# Replacements in an antibody Fv against a Streptomyces CdiI immunity protein

Our target was a CdiI immunity protein domain-containing protein from Streptomyces.

Target sequence: MARIEHFRNFFRVHLDLERGYENTGELRPTLLSFSDSYVKLIREGFEQIMADDAFGPDEYERLTDIEFPDRETLHTYLRDMYDYLFNGAPEQPMPPGY

Starting Fv, numbered sequentially along each chain: VH: QVQLVQSGAEVKKPGASVKVSCKASGYTFKIQYINWVRQAPGQGLEWMGWILPSSGLSDYAQKVQGRVTMTADTSTSTAYMDLRSLRSDDTAVYYCAREDLGLIISGMHVWGQGTTVTVSS VL: DIVMTQTPLSLSVTPGQPASISCKSSQSLLYNGDYTYLYWYLQKPGQPPQLLIYEVSNRFSGVPDRFSGSGSGTDFTLKISRVEAEDVGIYYCMQDIEDPYTFGQGTKVEIK

In silico complex, binder last:
Amino acid sequence: MARIEHFRNFFRVHLDLERGYENTGELRPTLLSFSDSYVKLIREGFEQIMADDAFGPDEYERLTDIEFPDRETLHTYLRDMYDYLFNGAPEQPMPPGY
Amino acid sequence: QVQLVQSGAEVKKPGASVKVSCKASGYTFKIQYINWVRQAPGQGLEWMGWILPSSGLSDYAQKVQGRVTMTADTSTSTAYMDLRSLRSDDTAVYYCAREDLGLIISGMHVWGQGTTVTVSS
Amino acid sequence: DIVMTQTPLSLSVTPGQPASISCKSSQSLLYNGDYTYLYWYLQKPGQPPQLLIYEVSNRFSGVPDRFSGSGSGTDFTLKISRVEAEDVGIYYCMQDIEDPYTFGQGTKVEIK
């Protein structure tokens, strides 16, 4: 499997449009059920894409089927998701239209 | 800018081992695959395997399975490739190459300068 | 193992003229109906390889727009619209859809 698929598959499986209509708050427990090394991979991958101006709405929609109106809105969401998953923020952020 | 700097050329006899180092410098991306690729004189490129330095996970090409060990020392940002039971057909330039864990760009986009390993009697 | 077959193995090109390199894979490089994991690398004389094109058609940062990639499934092409002296070297296609990663035999591009 292509190495980049580790991150693409996380978004495709866990952050897709289907998850946007389920009960919120289950994603952090789900992520933390993986091995510590995988959780570290996902954490550091988020840090990398949050600092990368090249990651934008088209690529995110390709993986998740969720449309963001612009890069700024997407990166705000990604930062909020990072804080939920890794920094103890209490509420899972919702994508646009939810 | 990230650079990969490899250890110097080596001359070995058949049956010996070689350990090539690959040091990353520049600002830190801790989660990156380090691939090892070799090129025999006048030949094409042959992938040998990868290591993920943050976890120590690795995978090797079948052709070198059992003779190669890839390791990393995250405290020095250095990856290593140890090839044992050397044969004359292991004579090659050995490259390390970085593959990022981003979501947009894939492929080996930073390469070391190469380490020439010569195996001769 | 996925076999990558390049044609031609050598090109001699007049400066300013186009060049085209074909790469065929023994299996489809399309993953999950989504991404196609085909790459082009250039190895200039005396240098390590460098990434030119990732995922069929995306130019890596700093790669001039005279380089373009196309194709799908098992059939891929790299084109250089106007070959320059700095484009001399050996071009490799590569797949990483599954281990082991495999390269084509290489296409040597020279200026005549």

Every structure and outcome here was predicted by computation, and none was measured in an experiment.

## Heavy-chain Leu52Pro/light-chain Asp34Thr

In the Leu52Pro/Asp34Thr mutant, the binder's predicted hold on the target was weaker. In the starting design, our running best, heavy-chain Leu52 rested against target Leu41, and light-chain Asp34 formed salt bridges with target Arg12 and Arg62. The mutant could not be placed reliably, so either the lost charge or the shortened hydrophobic side chain may have been responsible.

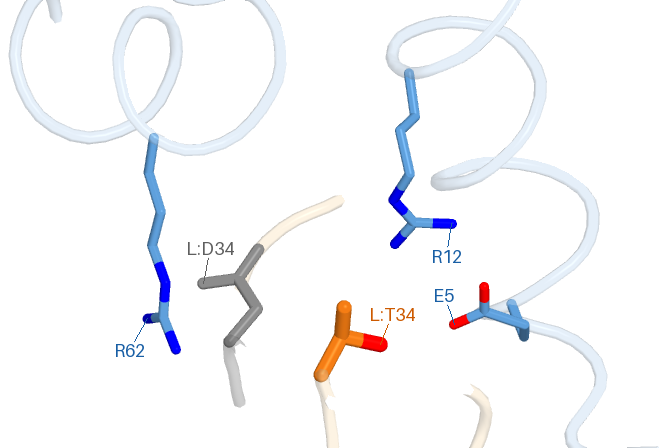
Light-chain Asp34Thr, with the old side chain in gray, the new one in orange, and target Glu5, Arg12 and Arg62 in blue. Here and below, any dashes link polar atoms that lie close in one sampled model; the description keeps to bonds found in a majority of the models.

## Light-chain Asp34Gly/Tyr35Arg

The complex bearing Asp34Gly/Tyr35Arg was predicted to be far looser than with the running best. Light-chain Tyr35 had lain against target Arg8, Arg62 and Leu63, beside the salt bridges of Asp34. The new contacts were uncertain, but removing an acid and adding a base probably suited this arginine-rich patch poorly.

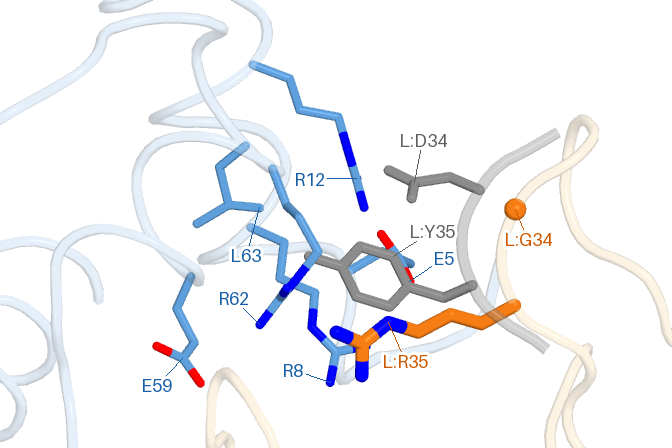
Light-chain Asp34Gly/Tyr35Arg near target Arg8, Arg12, Arg62 and Leu63.

## Heavy-chain Lys30Pro/Ser106Gly

Lys30Pro/Ser106Gly, when placed in the running best, shifted predicted binding unfavorably. Heavy-chain Lys30 had only grazed target Glu44, while Ser106 sat against target Ile4. No dependable structure emerged. Proline restricts a backbone and glycine loosens it, so either could have disturbed its loop.

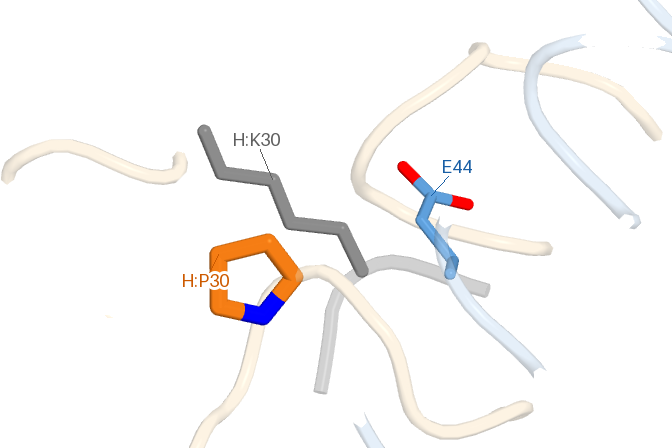
Heavy-chain Lys30Pro beside target Glu44.

## Light-chain Tyr35Arg

For Tyr35Arg alone, the computation gave much weaker binding. Here we could assign the cost: this CDR-L1 replacement was damaging even with Asp34 intact. The arginine's position was unresolved, but it presumably traded the ring's contact with target Arg8, Arg62 and Leu63 for repulsion between like charges.

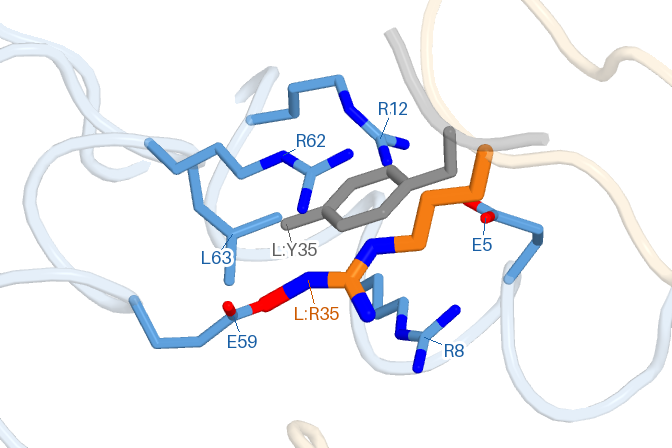
Light-chain Tyr35Arg among target Arg8, Glu59, Arg62 and Leu63.

## Heavy-chain Leu101Arg/light-chain Tyr31Arg

If Leu101Arg/Tyr31Arg were made, binding would be expected to suffer severely. Heavy-chain Leu101 had nestled against target Phe7 and Leu41, and light-chain Tyr31 against target Met1 and Glu5. The mutant gave no trustworthy arrangement. A charge on the greasy Phe7 and Leu41 surface seemed a likely penalty, though the two replacements were not separated.

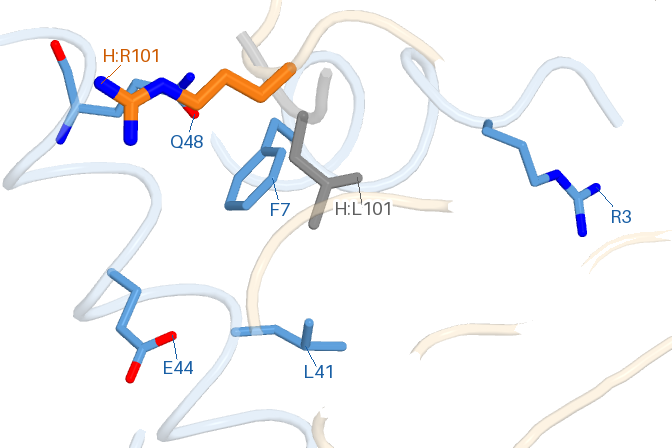
Heavy-chain Leu101Arg, overlaid on the earlier design's pose, with target Phe7, Leu41 and Glu44.

## Heavy-chain Phe29Leu/light-chain Tyr35Arg

It seemed that Phe29Leu/Tyr35Arg left predicted affinity lower. Heavy-chain Phe29 had made no lasting contact with the target, whereas the light chain again lost its ring against target Arg8, Arg62 and Leu63. The drop was milder than with Tyr35Arg alone, but with the mutant's placement uncertain, the contacts did not explain why.

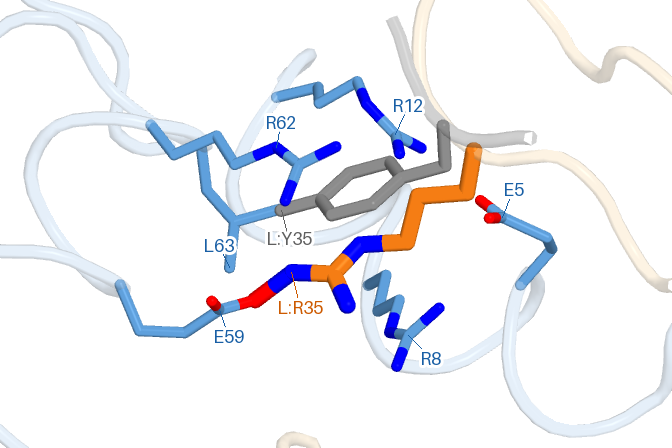
Light-chain Tyr35Arg with target Arg8, Arg12, Arg62 and Leu63.

## Heavy-chain Lys30Arg/Ile104Leu

In the Lys30Arg/Ile104Leu mutant, the modelled grip on the target was weaker. Heavy-chain Ile104, in CDR-H3, had touched target Ala54, Phe55 and Glu59 and made a backbone hydrogen bond to Arg8; Lys30 merely brushed target Glu44. Both replacements were conservative, yet no clear binding geometry resulted. Perhaps branching close to the backbone mattered at 104, although the arginine could also have contributed.

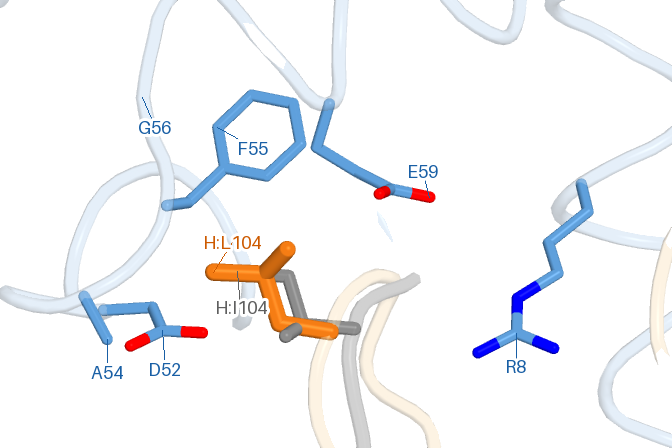
Heavy-chain Ile104Leu near target Arg8, Ala54, Phe55 and Glu59.

## Heavy-chain Ile31Val/light-chain Tyr31Trp

The complex bearing Ile31Val/Tyr31Trp was predicted to be tighter than with the running best. Heavy-chain Val31 met target Glu44, as isoleucine had. Light-chain Trp31 kept the tyrosine's contacts with target Met1 and Glu5 and added a hydrogen bond to Glu5. An indole offers both a broad face and an NH donor, a plausible source of the gain, though it was not tried alone. Both replacements were carried forward.

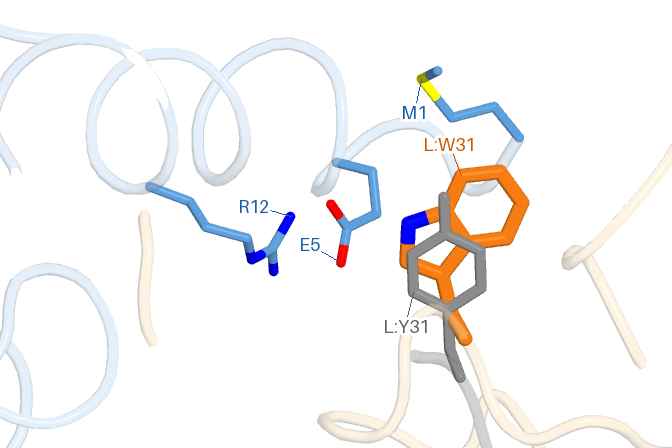
Light-chain Tyr31Trp with target Met1, Glu5 and Arg12.

## Heavy-chain Val31Thr/Tyr33Asp

Val31Thr/Tyr33Asp, placed in this new running best, shifted computed binding sharply for the worse. Heavy-chain Val31 had contacted target Glu44, while Tyr33 leaned on target Arg3 and His6 and hydrogen-bonded to the histidine. The new contacts could not be established. Aspartate might have attracted Arg3, but it probably lacked the reach and surface of the ring.

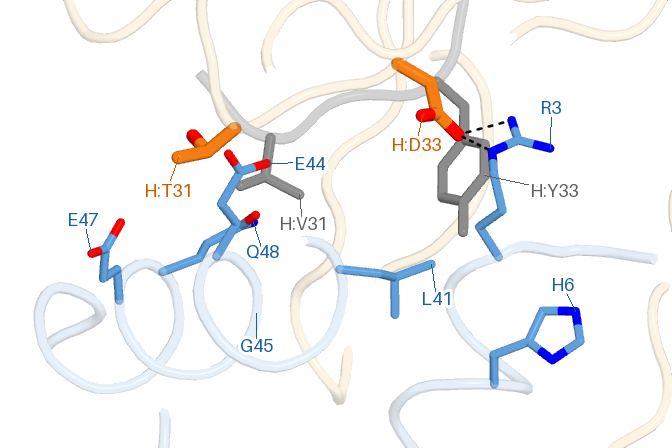
Heavy-chain Val31Thr/Tyr33Asp near target Arg3, His6, Leu41 and Glu44.

## Heavy-chain Leu103Asp/light-chain Trp31Ile

The computed result for Leu103Asp/Trp31Ile was far weaker binding. Heavy-chain Leu103 had filled a pocket lined by target Phe7, Arg8, Phe11, Ile49, Phe55 and Leu63, with a backbone hydrogen bond to Arg8. Without a reliable structure, we could only infer two costs: a carboxylate in a largely oily pocket, and loss of the light-chain indole at target Met1 and Glu5.

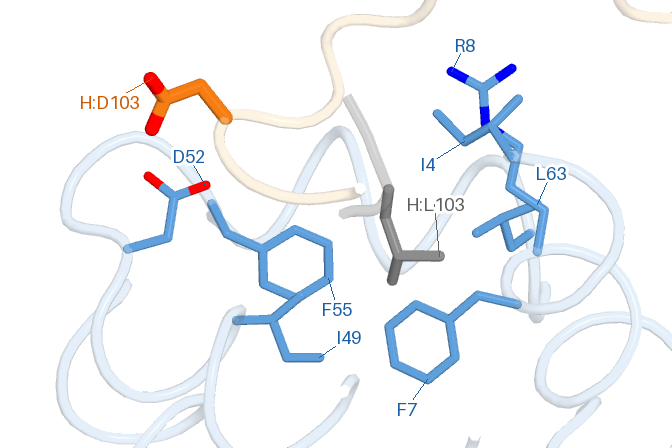
Heavy-chain Leu103Asp, superimposed on the earlier design's pose, among target Phe7, Ile49, Phe55 and Leu63.

## Heavy-chain Ile104Trp/light-chain Glu55Tyr

If Ile104Trp/Glu55Tyr were made, binding would be expected to weaken greatly. Both original residues had engaged target Arg8, heavy-chain Ile104 through a backbone hydrogen bond and light-chain Glu55 through a salt bridge. The mutant's fit remained unclear. Tyrosine removed the charge, and tryptophan may have been too bulky beside target Phe55 and Glu59.

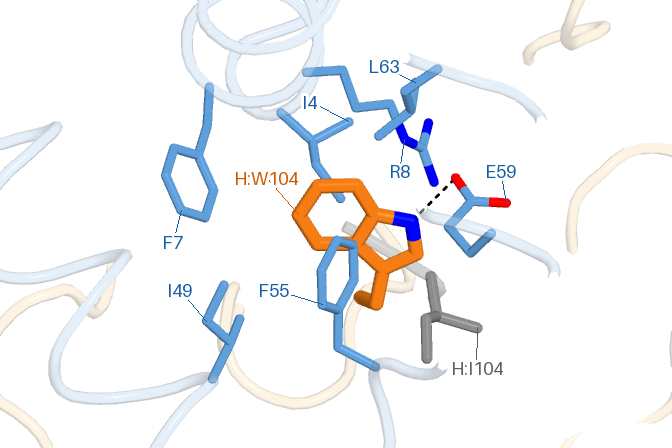
Heavy-chain Ile104Trp with target Arg8, Phe55 and Glu59.

## Heavy-chain Tyr33Arg/light-chain Tyr37Arg

Tyr33Arg/Tyr37Arg appeared to leave modelled affinity much lower. Heavy-chain Tyr33 had engaged target Arg3 and His6. Light-chain Tyr37 had fitted against target Ala2, Ile4 and Glu5, hydrogen-bonding to Glu5 and Arg8. No convincing complex was obtained, possibly because each replacement exchanged a ring for a positive charge near a target arginine.

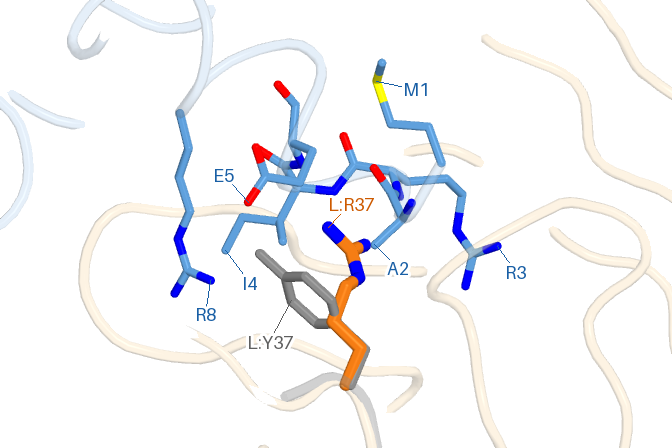
Light-chain Tyr37Arg, laid over the earlier design's pose, with target Ala2, Ile4, Glu5 and Arg8.

## Light-chain Tyr37Met

In the Tyr37Met mutant, the predicted hold on the target was far weaker, so even an uncharged replacement here was costly. Methionine's contacts were undetermined, but it had neither the ring that met target Ala2 and Ile4 nor a hydroxyl for Glu5 and Arg8. Together with the arginine mutant, this suggested that the site depended on tyrosine's shape, its hydrogen bonds, or both.

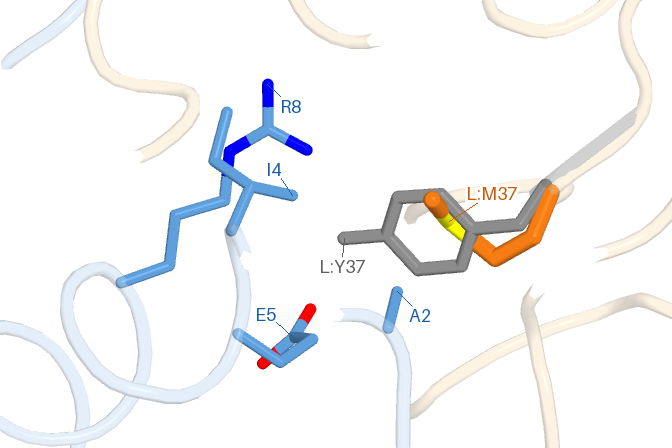
Light-chain Tyr37Met, overlaid on the earlier design's pose, beside target Ala2, Ile4, Glu5 and Arg8.

## Heavy-chain Gly102Ser/light-chain Tyr35Phe

The complex bearing Gly102Ser/Tyr35Phe was computed to be tighter than with the running best. Light-chain Phe35 stayed against target Arg8, Arg62 and Leu63, giving up a hydrogen bond that tyrosine made to Arg62 in the running best. Heavy-chain Gly102 had skimmed target Ile4, Phe7, Gln48 and Ile49, whereas serine skimmed only Ile4 and Phe7. A backbone hydrogen bond between heavy-chain Ser54 and target Lys40 also disappeared.

These contacts did not explain the gain, and neither replacement could take sole credit. Set beside Tyr35Arg, however, the result suggested that the ring mattered more than its hydroxyl. Both replacements joined the running best.

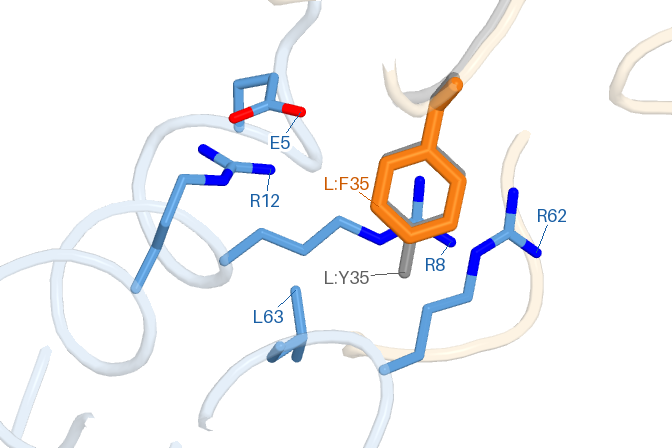
Light-chain Tyr35Phe with target Arg8, Arg62 and Leu63.

## Heavy-chain Ile104Thr

Ile104Thr, when placed in the running best, shifted predicted binding favorably and was kept. Like isoleucine, threonine lay against target Phe55 and Glu59, although the backbone hydrogen bond to Arg8 was no longer seen. The contacts alone did not account for the improvement. Unlike leucine and tryptophan, threonine preserved branching next to the backbone, and its smaller, more polar side chain may have suited the neighboring Glu59.

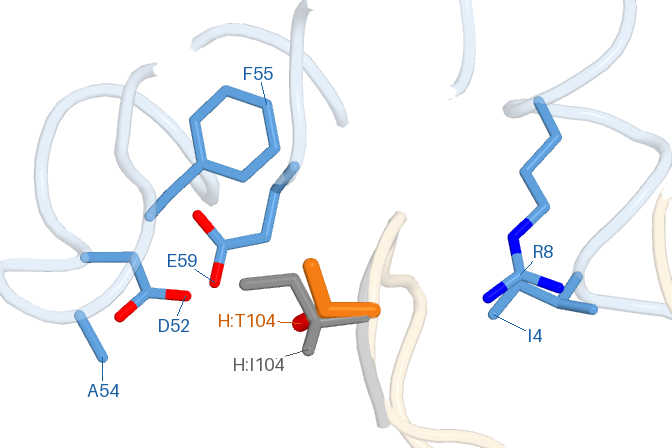
Heavy-chain Ile104Thr near target Arg8, Phe55 and Glu59.

## Heavy-chain Ile31Val/Gly102Ser/Ile104Thr with light-chain Tyr31Trp/Tyr35Phe

This combination was the best overall. It was predicted to bind far better than the start, with moderate confidence in its modelled interface.

Final sequence: VH: QVQLVQSGAEVKKPGASVKVSCKASGYTFKVQYINWVRQAPGQGLEWMGWILPSSGLSDYAQKVQGRVTMTADTSTSTAYMDLRSLRSDDTAVYYCAREDLSLTISGMHVWGQGTTVTVSS VL: DIVMTQTPLSLSVTPGQPASISCKSSQSLLWNGDFTYLYWYLQKPGQPPQLLIYEVSNRFSGVPDRFSGSGSGTDFTLKISRVEAEDVGIYYCMQDIEDPYTFGQGTKVEIK

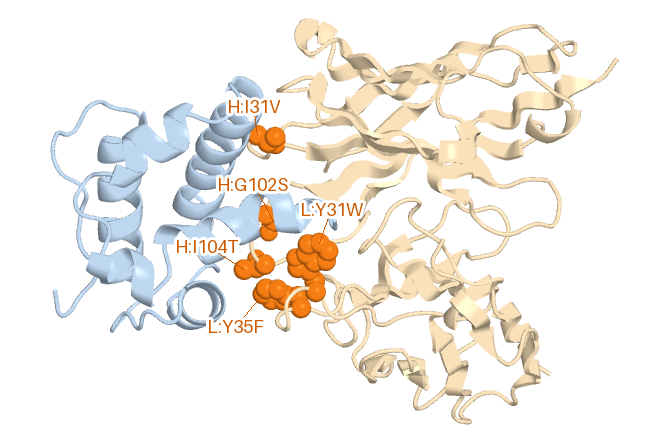
The whole final complex, with the target in pale blue, the binder in pale orange, and side chains that differ from the start as orange spheres.

So what did this target want? The predictions favored hydrophobic side chains in CDR-H3: heavy-chain Leu103 in the pocket around target Phe7, Phe11 and Phe55, and Leu101 against target Phe7 and Leu41. Next to them, compact threonine did best at heavy-chain 104.

They also favored aromatic rings. Heavy-chain Tyr33 and light-chain Trp31 and Tyr37 combined close contact with hydrogen bonds along the target's N-terminal stretch, while phenylalanine sufficed at light-chain 35. Acids answered the target's arginines, with light-chain Asp34 facing Arg12, light-chain Glu55 facing Arg8, and heavy-chain Glu99 and light-chain Asp96, neither of them varied, facing Arg3.

The clearest things to avoid were arginine at light-chain 35 and methionine at light-chain 37, each tried alone. Less directly, the paired mutants argued against charging the CDR-H3 leucine sites, removing the acids or the other rings, putting bulk at heavy-chain 104, and introducing proline at heavy-chain 30 or 52.